# Reading a binder's interface, one edit at a time

What surface does this binder cover? The target is the catalytic domain of a prolyl oligopeptidase-like protein (peptidase family S9) from a candidate division WOR-3 bacterium, and the sequence used may be one domain of it. The binder is a 72-residue minibinder built largely from four β-strands.

Target sequence: MKEIKRVGDSLGWILATCHKSKKRRDFWQNDQDIIKTYQKLVGNYPVDSSRIFLYGFSAMGVQALLELFLHPERFRGVIAVCAHSQALSFARWEKLKGKLVYLVSREKDWNLAENHYLHQIFREKGVLDTLVITPGEHSIGDLKELLKASIWLERNR

Starting binder sequence: MKLKLRFRESKEEIIVKDKNGKERKVRLTIYDLTFEDDDGEPLSYLLVSMSNDDDDDDDLVFLLLLPYKKKN

This is the structural model for those sequences.
Amino acid sequence: MKEIKRVGDSLGWILATCHKSKKRRDFWQNDQDIIKTYQKLVGNYPVDSSRIFLYGFSAMGVQALLELFLHPERFRGVIAVCAHSQALSFARWEKLKGKLVYLVSREKDWNLAENHYLHQIFREKGVLDTLVITPGEHSIGDLKELLKASIWLERNR
Amino acid sequence: MKLKLRFRESKEEIIVKDKNGKERKVRLTIYDLTFEDDDGEPLSYLLVSMSNDDDDDDDLVFLLLLPYKKKN
Repeated sequence: MKEIKRVGDSLGWILATCHKSKKRRDFWQNDQDIIKTYQKLVGNYPVDSSRIFLYGFSAMGVQALLELFLHPERFRGVIAVCAHSQALSFARWEKLKGKLVYLVSREKDWNLAENHYLHQIFREKGVLDTLVITPGEHSIGDLKELLKASIWLERNR
Repeated sequence: MKLKLRFRESKEEIIVKDKNGKERKVRLTIYDLTFEDDDGEPLSYLLVSMSNDDDDDDDLVFLLLLPYKKKN
């Protein structure tokens, strides 16, 4: 097996494993965890703090949107896969102009209509977003999809 | 697109408090990724998986875009 393919397969497995869920934590507890993690990462790694993005699937996609809305000074954008619109009530739109959102939805996902609504609102409010719709049901996707989202974010920053 | 992926993994922890004030560990798995396209500039990221404990699968994955440069 080629070294590159093996590494890519391992990362795909890790992403799939991370989205197994039994119980949801409070979004506010998750916010605390994310901010502490953010602080550790920007303190310990030579990151460009103006280009920090969040990525999440399903409920974690909603969490990622929430973090962008709560902390527009810390995060430049979000990749949200099969998310829904619950976080919109926390948006302060004047602070979100020019933020980047890459929305992924699936043709047979129950959240598809929610993502069309997200797309409509983001366009109306000055968020630079895109909505990518692919075949299939509620699923996280693969590494190639993550790479496409990442390239789009880099090109539009 | 021709994709070359370089990959490094490290593990770290942070201590946080739950809503009752009790301390708990959040385990971080940090992936240092570089994607190279034959015709494009390399893209480097930290991808961070957060686990709230050993049995918890509710993860939020961070994507950090790093400037391309050699380590100082």

The site combines a greasy center with a charged rim. On the target, I34, T37, Y38 and L41 line one helix, beside a strand running from I52 to Y55. Around them sit K40, D33 and a second helix carrying L147, I151, E154 and R155. In the starting design, the binder's fourth strand runs along the target's strand, making backbone hydrogen bonds to F53 and Y55, while its F62 reaches the greasy center. The binder's E12 pairs with the target's K40, and its R24 with the target's D33.

How far can the results be trusted? Structures and outcomes alike are computed: each verdict reflects how a structure prediction model scores the interface, and no experiment has confirmed any of them. Whether any of these designs really binds is unknown.

## 1. Positions 43, 48, 52 and 64

Does the mutant with L to Y at position 43, V to A at position 48, N to V at position 52 and L to F at position 64 retain less affinity than the starting design? Before the edits, L43 touches the target's E154, V48 touches L41, N52 only grazes D33, and L64 lies against L41, V47 and I52.

No, it is predicted to hold more, and it becomes the best design so far. The binder settles in a shifted pose. F64 now meets I34, T37, Y38, L41 and L54, Y43 adds I151, and the unedited D37 forms a salt bridge with R155. A larger aromatic side chain in the greasy center probably helps, but the four edits came together and none can claim the gain.

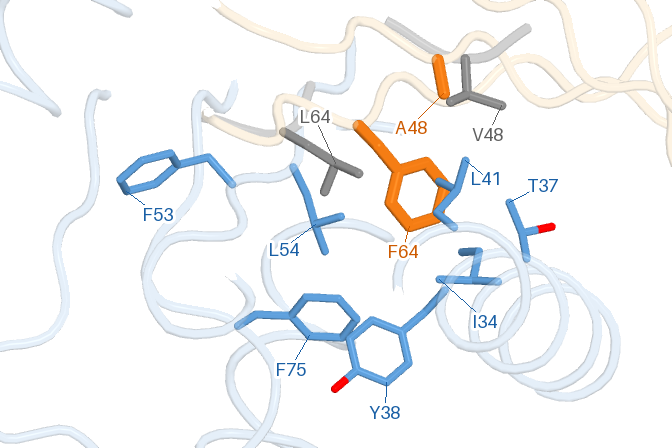
Close-up of L64F and V48A, with the old side chains in gray, the new ones in orange and the target's residues, including I34, Y38, L41 and L54, in blue. In every panel, a dashed line is a polar contact in that particular model; the text follows the consensus of the predictions, so the two can differ.

## 2. Positions 5, 7, 57 and 68

How would one characterize the binding outcome of L to W at position 5, F to D at position 7, D to Q at position 57 and Y to F at position 68? In the best design so far, L5 touches the target's V7, F7 lies on R6 and V7, D57 touches nothing steadily, and Y68 rests on P46.

Binding is predicted to be essentially unchanged, so the earlier design stays. W5 adds L11 to its contacts, D7 loses its own, and F68 keeps P46. The extra contact from the larger W5 may offset the loss at position 7.

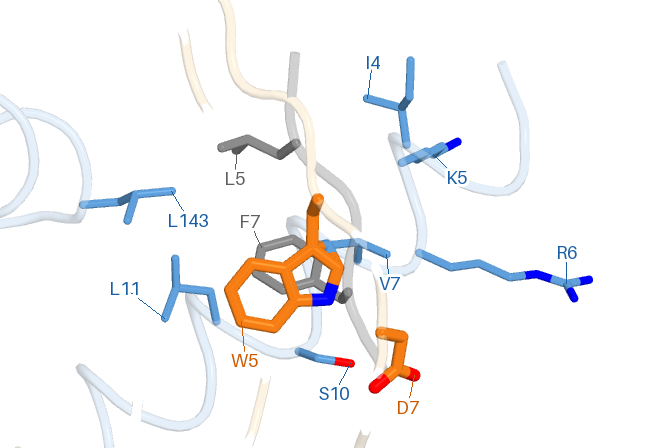
Close-up of L5W and F7D, with target residues including R6, V7 and L11.

## 3. Positions 7 and 64

Is F to Y at position 7, together with F to W at position 64, likely to strengthen binding? F7 lies on the target's R6 and V7, while F64 sits among I34, T37, Y38, L41 and L54.

No, the pair is probably neutral, and the best design so far is kept. Y7 retains only a faint touch on S10. W64 keeps all of its predecessor's neighbors and adds I52 and F75. The greasy center seems to accept either aromatic ring at position 64, with no predicted profit from the bigger one.

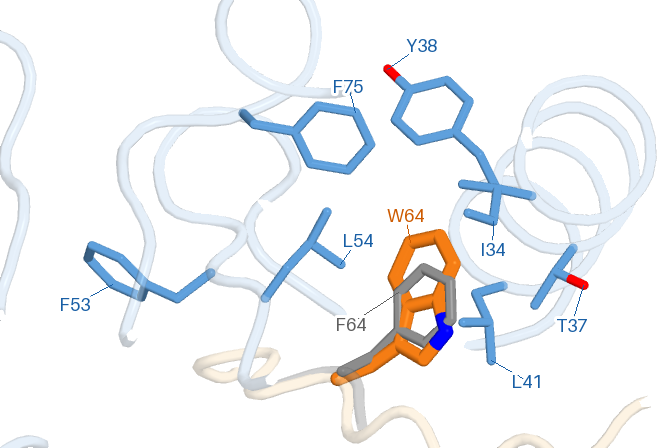
Close-up of F64W, with target residues including I34, Y38, L41 and F75.

## 4. Positions 7 and 62

What is the binding verdict on F to V at position 7 with F to W at position 62? F7 has the same contacts as before. F62 is buried against the target's I34, L54, M60, Q63 and A64.

Unfavorable: binding is predicted to be much weaker, and the mutant is dropped. V7 loses its contacts, and W62 gives up L54, Q63 and A64 for R25 and N30. The larger tryptophan probably fits this pocket poorly. Position 7 also lost its contacts in an earlier neutral mutant, which points toward position 62 without proving it.

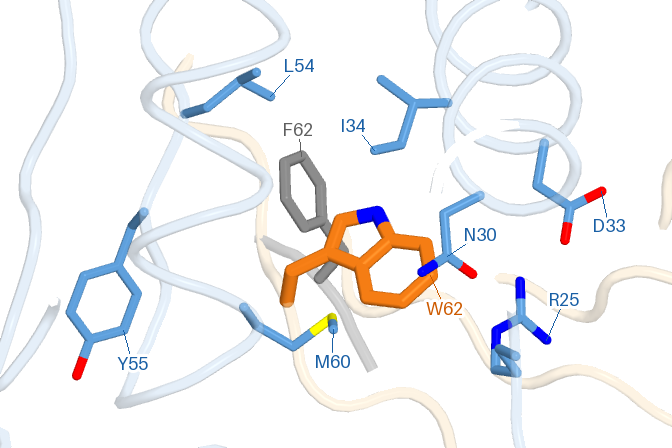
Close-up of F62W, with target residues including R25, N30, I34 and M60.

## 5. Positions 37 and 56

Should D to Y at position 37 with D to F at position 56 be considered a gain-of-binding variant? D37 touches the target's I151 and forms a salt bridge with R155. D56, in a loop, touches nothing steadily.

No, it is predicted to lose binding, and by a large margin, so the best design so far stands. Y37 still rests on I151 but has no charge to offer R155, and F56 finds no steady partner. The lost salt bridge is a likely contributor, though it hardly seems enough to explain so large a drop.

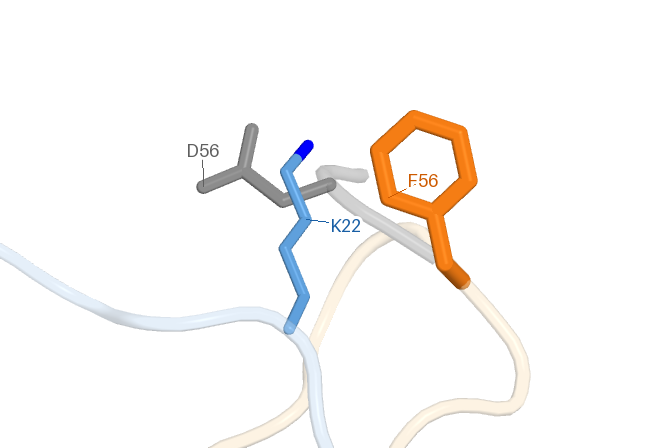
Close-up of D56F, with the target's K22.

## 6. Positions 14 and 45

Is the mutant with I to T at position 14 and Y to L at position 45 expected to keep, gain or lose binding? I14 lies along the target's K36, T37 and K40. The binder's Y45 touches S150 and E154 and hydrogen-bonds to both.

It is likely to keep its binding, so nothing is carried forward. T14 only brushes K40, and L45 only brushes L147 and S150. Elsewhere, the binder's Y43 gains a hydrogen bond to R155. That may compensate in part, and both edited positions look tolerant.

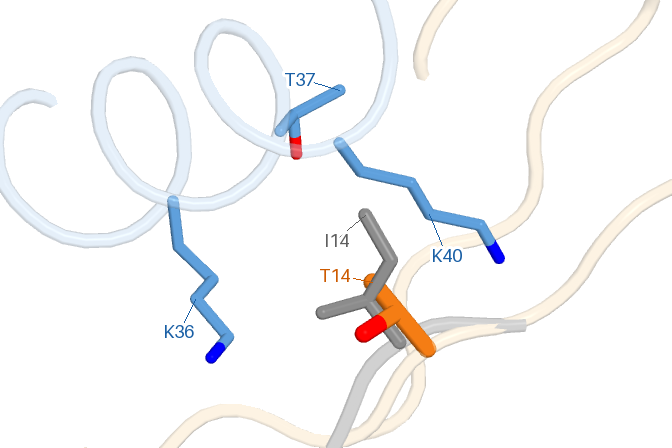
Close-up of I14T, with the target's K36, T37 and K40.

## 7. Positions 16 and 63

Does the mutant with V to S at position 16 and L to I at position 63 retain less affinity than the best design so far? V16 touches the target's K36. L63 lies on Y55 and shares backbone hydrogen bonding with it.

No, it is predicted to hold more, and it becomes the new best design so far. S16 lets go of K36, while I63 keeps both of its predecessor's contacts. The gains appear at unedited residues: E13 forms a salt bridge with K40, E9 hydrogen-bonds to the target's Y45, and I15 reaches D33. The new charge pairing is a plausible reason, but which edit brought it about is unclear.

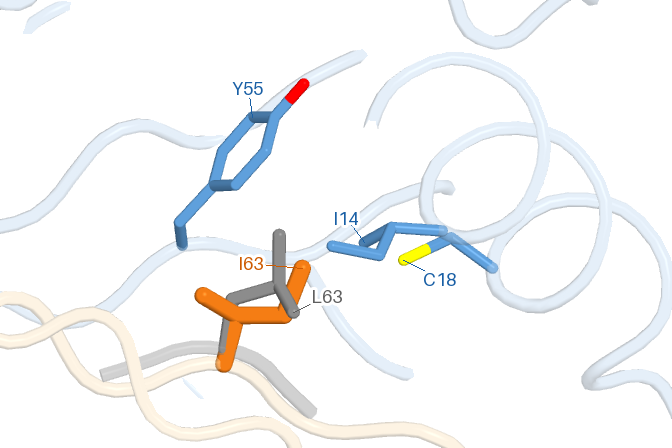
Close-up of L63I, with the target's I14, C18 and Y55.

## 8. Positions 9, 37, 62 and 64

How would one characterize the outcome of E to T at position 9, D to R at position 37, F to N at position 62 and F to L at position 64? E9 hydrogen-bonds to the target's Y45, D37 touches I151, F62 fills the pocket by I34, L54, M60, Q63 and A64, and F64 lies against I34, T37, Y38, L41 and L54.

Binding is predicted to be impaired, so the mutant is set aside. T9 and R37 have no steady contacts. N62 hydrogen-bonds to the backbone of Y55 and M60 but loses L54 and A64, and L64 loses I34 and L41. Swapping two aromatic rings for a polar and a smaller side chain probably weakens the greasy center, though the edits cannot be separated.

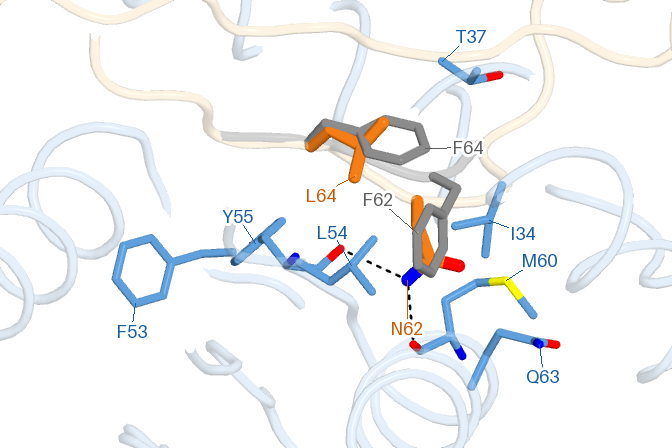
Close-up of F62N and F64L, with target residues including I34, L54, M60 and Q63.

## 9. Positions 8, 45, 59 and 68

Is the combination of R to K at position 8, Y to E at position 45, D to E at position 59 and Y to E at position 68 likely to strengthen binding? R8 touches the target's Y45, the binder's Y45 touches F53 and E154 and hydrogen-bonds to E154, D59 grazes S21, and Y68 rests on P46.

No, it is probably neutral, and the best design so far remains. K8 and E68 lose their contacts, and E59 merely grazes M60. E45 hydrogen-bonds to S150 but sits near E154, whose like charge should be unfavorable. That new bond may balance the repulsion.

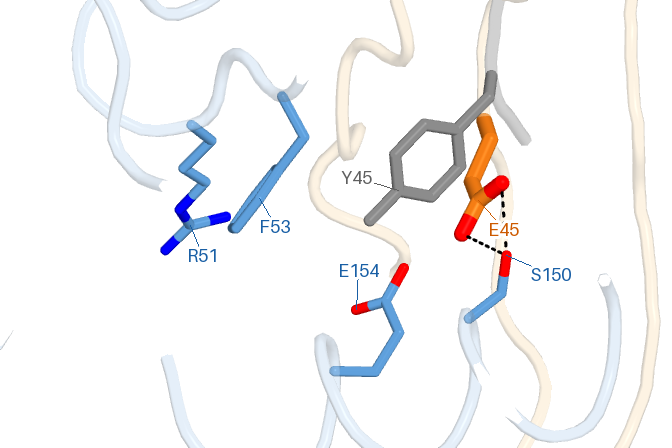
Close-up of Y45E, with the target's R51, F53, S150 and E154.

## 10. Positions 28, 48, 59 and 66

What is the verdict on L to F at position 28, A to G at position 48, D to T at position 59 and L to A at position 66? L28 touches the target's T37, A48 touches L41, D59 grazes S21, and L66 lies on L41, V47 and I52.

Unfavorable: weaker binding is predicted, and the mutant goes no further. F28 adds L41, and T59 makes a backbone hydrogen bond to S21. G48 touches nothing steadily, however, and A66 loses L41. Trimming two greasy side chains probably costs more than the additions return.

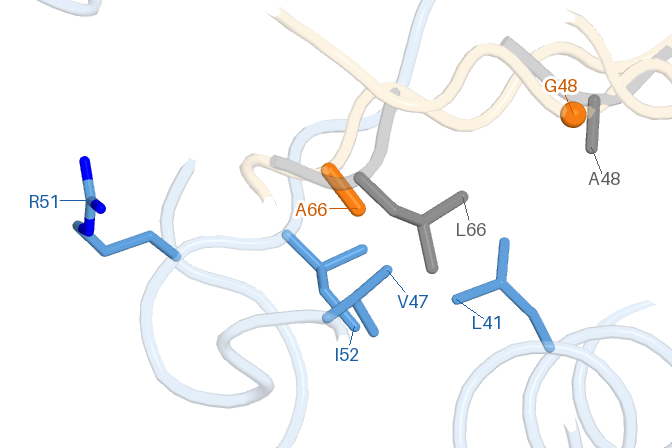
Close-up of L66A and A48G, with the target's L41, V47, R51 and I52.

## 11. Positions 2, 11, 13 and 62

Should K to I at position 2, K to E at position 11, E to R at position 13 and F to L at position 62 be considered a gain-of-binding variant? K2 grazes the target's L147, K11 grazes Y45, E13 is salt-bridged to K40, and F62 occupies its usual pocket.

No, binding is predicted to be neutral, and the best design so far is retained. I2 loses its faint contact. E11 now forms the salt bridge with K40, while R13 faces that lysine with like charge. L62 keeps I34, L54 and A64. Moving the negative charge from position 13 to position 11 may be what preserves the balance.

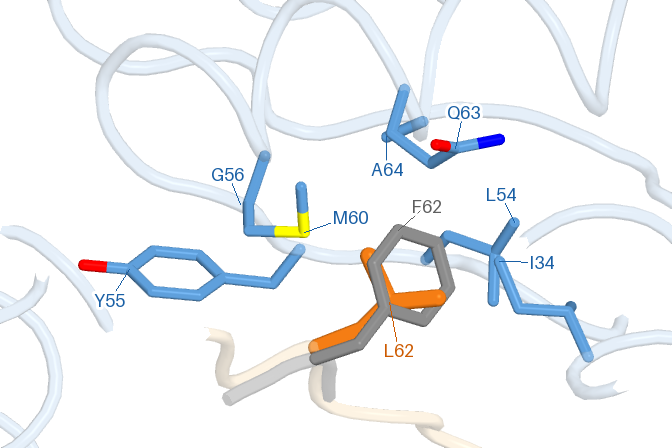
Close-up of F62L, with target residues including I34, L54, M60 and A64.

## 12. Positions 2, 9, 35 and 66

Is the mutant with K to R at position 2, E to Q at position 9, F to L at position 35 and L to F at position 66 expected to keep, gain or lose binding? K2 and E9 have the contacts already described. F35 lies across the target's L147, S150, I151 and E154, and L66 across L41, V47 and I52.

It is likely to lose much of its binding, so it is not adopted. R2 touches nothing steadily, Q9 hydrogen-bonds to S10 instead of Y45, and L35 keeps only L147. F66 retains its neighbors and adds V42. The smaller side chain at position 35 is a plausible weakness, but the contacts do not isolate a cause.

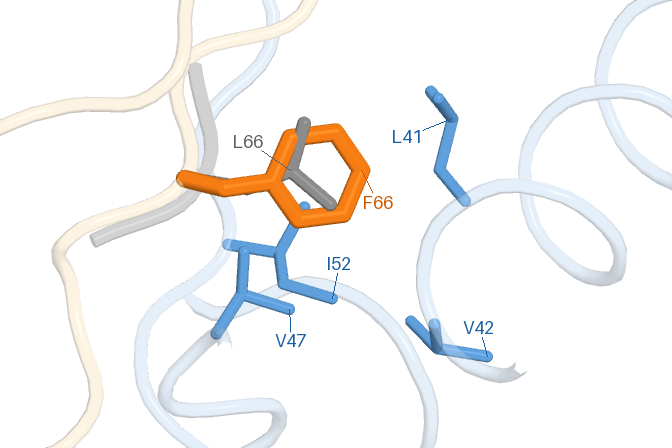
Close-up of L66F, with the target's L41, V42, V47 and I52.

## 13. Positions 3, 59, 60 and 67

Does the mutant with L to R at position 3, D to N at position 59, L to H at position 60 and P to M at position 67 retain less affinity than the best design so far? L3 touches the target's L147, D59 grazes S21, L60 touches M60, and P67 lies on R51 and shares backbone hydrogen bonding with D48.

No, it is predicted to retain about the same, so no edit is kept. R3 loses L147, N59 hydrogen-bonds to T17, and H60 moves to K22. M67 keeps its contacts and adds F53, L153 and E154. The longer, flexible methionine may make up for losses elsewhere.

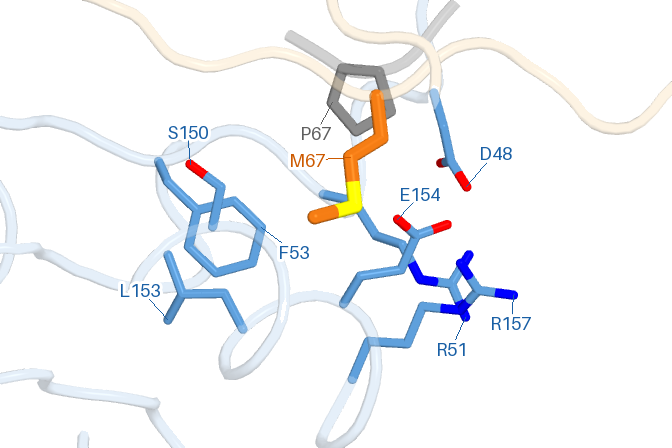
Close-up of P67M, with target residues including D48, R51, F53 and L153.

## 14. Positions 38, 46, 47 and 59

How would one characterize the outcome of D to E at position 38, L to M at positions 46 and 47, and D to N at position 59? D38 is salt-bridged to the target's R155, L46 touches Y45 and V47, L47 has no steady contact, and D59 grazes S21.

Binding is predicted to be unchanged, and the best design so far stays in place. E38 keeps the salt bridge, M46 adds L41, M47 reaches L11, and N59 makes a backbone hydrogen bond to R25. These swaps largely preserve charge and greasiness, which fits the flat result.

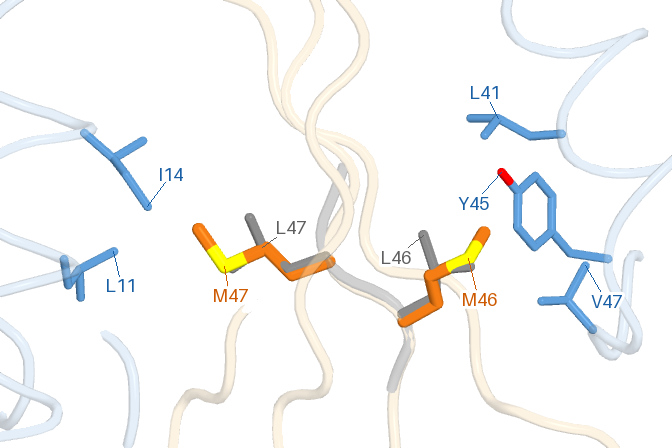
Close-up of L46M and L47M, with target residues including L11, L41, Y45 and V47.

## 15. Positions 4, 13, 35 and 46

Is the combination of K to N at position 4, E to R at position 13, F to Y at position 35 and L to D at position 46 likely to strengthen binding? K4 has no steady contact, E13 is salt-bridged to the target's K40, F35 lies on L147, S150, I151 and E154, and L46 touches Y45 and V47.

No, it probably weakens binding severely, and the mutant is rejected. The model no longer places the binder with confidence, so no new contacts can be read. Reversing the charge at position 13 and putting a charge at greasy position 46 are both plausible causes, but they cannot be told apart.

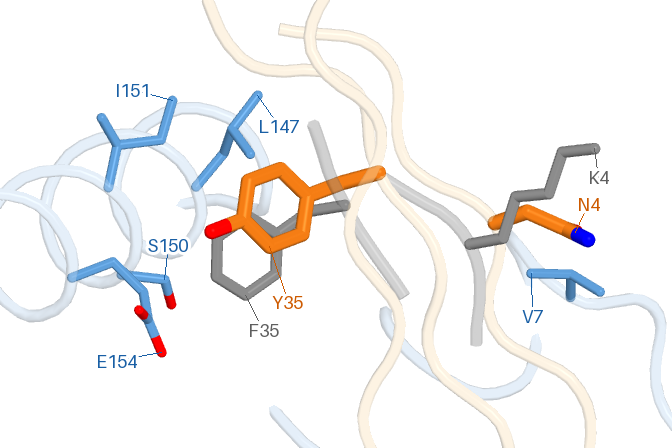
Close-up of F35Y and K4N, with the variant laid onto the earlier design's pose and the target's V7, L147, S150, I151 and E154 drawn.

## 16. Positions 9, 35, 46 and 63

What is the verdict on E to L at position 9, F to Y at position 35, L to V at position 46 and I to L at position 63? E9 hydrogen-bonds to the target's Y45, F35 spans L147, S150, I151 and E154, L46 touches Y45 and V47, and I63 lies on Y55 with shared backbone hydrogen bonding.

Unfavorable: weaker binding is predicted, and the best design so far is unchanged. L9 cannot replace the hydrogen bond, and Y35 keeps only L147 and I151. V46 and L63 preserve their contacts. The loss of a polar partner at position 9 may contribute, but the share of each edit is unknown.

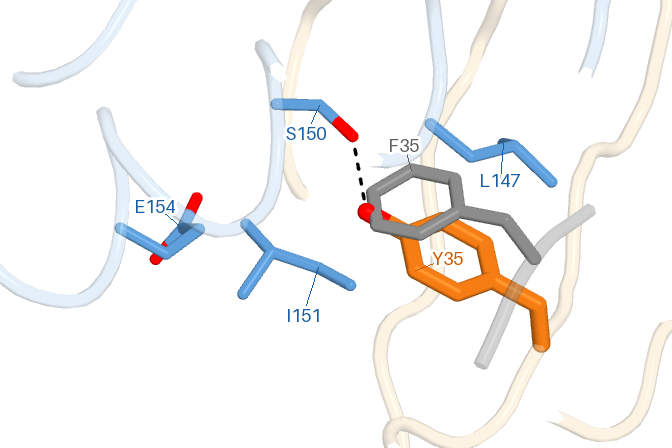
Close-up of F35Y, with the target's L147, S150, I151 and E154.

## Where does the series end?

The overall best is the mutant from trial 7, which carries L43Y, V48A, N52V and L64F from trial 1 plus V16S and L63I. It is predicted to bind far better than the starting design.

Final binder sequence: MKLKLRFRESKEEIISKDKNGKERKVRLTIYDLTFEDDDGEPYSYLLASMSVDDDDDDDLVFIFLLPYKKKN

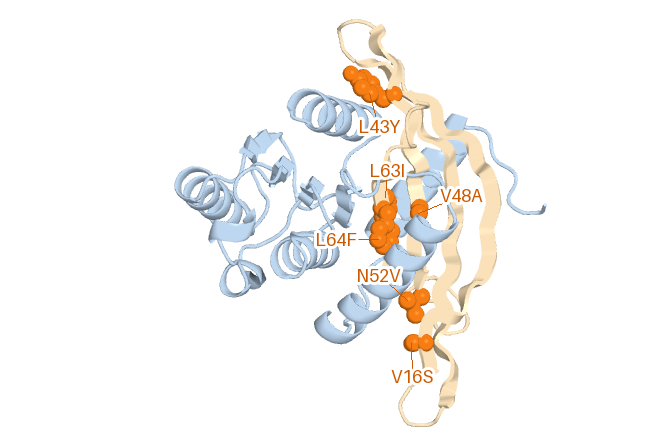
The whole final complex, with the target in pale blue, the binder in pale orange and the side chains that differ from the start as orange spheres.

## What does this target want from a binder?

Above all, the predictions favor a greasy fourth strand. Position 64 suits an aromatic: phenylalanine arrived with a gain, tryptophan was neutral, and a return to leucine came in a weaker group. Position 62 accepts phenylalanine or leucine, while tryptophan and asparagine both came with losses. Position 66 is best left as leucine, since smaller and larger replacements each sat in weakened mutants. Isoleucine at position 63 arrived with a gain, though leucine makes the same contacts.

Beside the second helix, phenylalanine at position 35 looks worth keeping, as every mutant that changed it lost predicted binding. Small alanine serves at position 48, whereas glycine came with a loss.

At the rim, the predictions favor negative charge facing the target's K40, from position 13 or perhaps 11, and facing R155, from position 37 or 38. Glutamate at position 9 also seems worth retaining. What should be avoided is a reversed charge near K40 without compensation, or a charge at position 46, where methionine was tolerated.

Positions 7, 14, 45, 59 and 68 look more forgiving. Most edits were tested in groups, so these lessons are leads to test one at a time.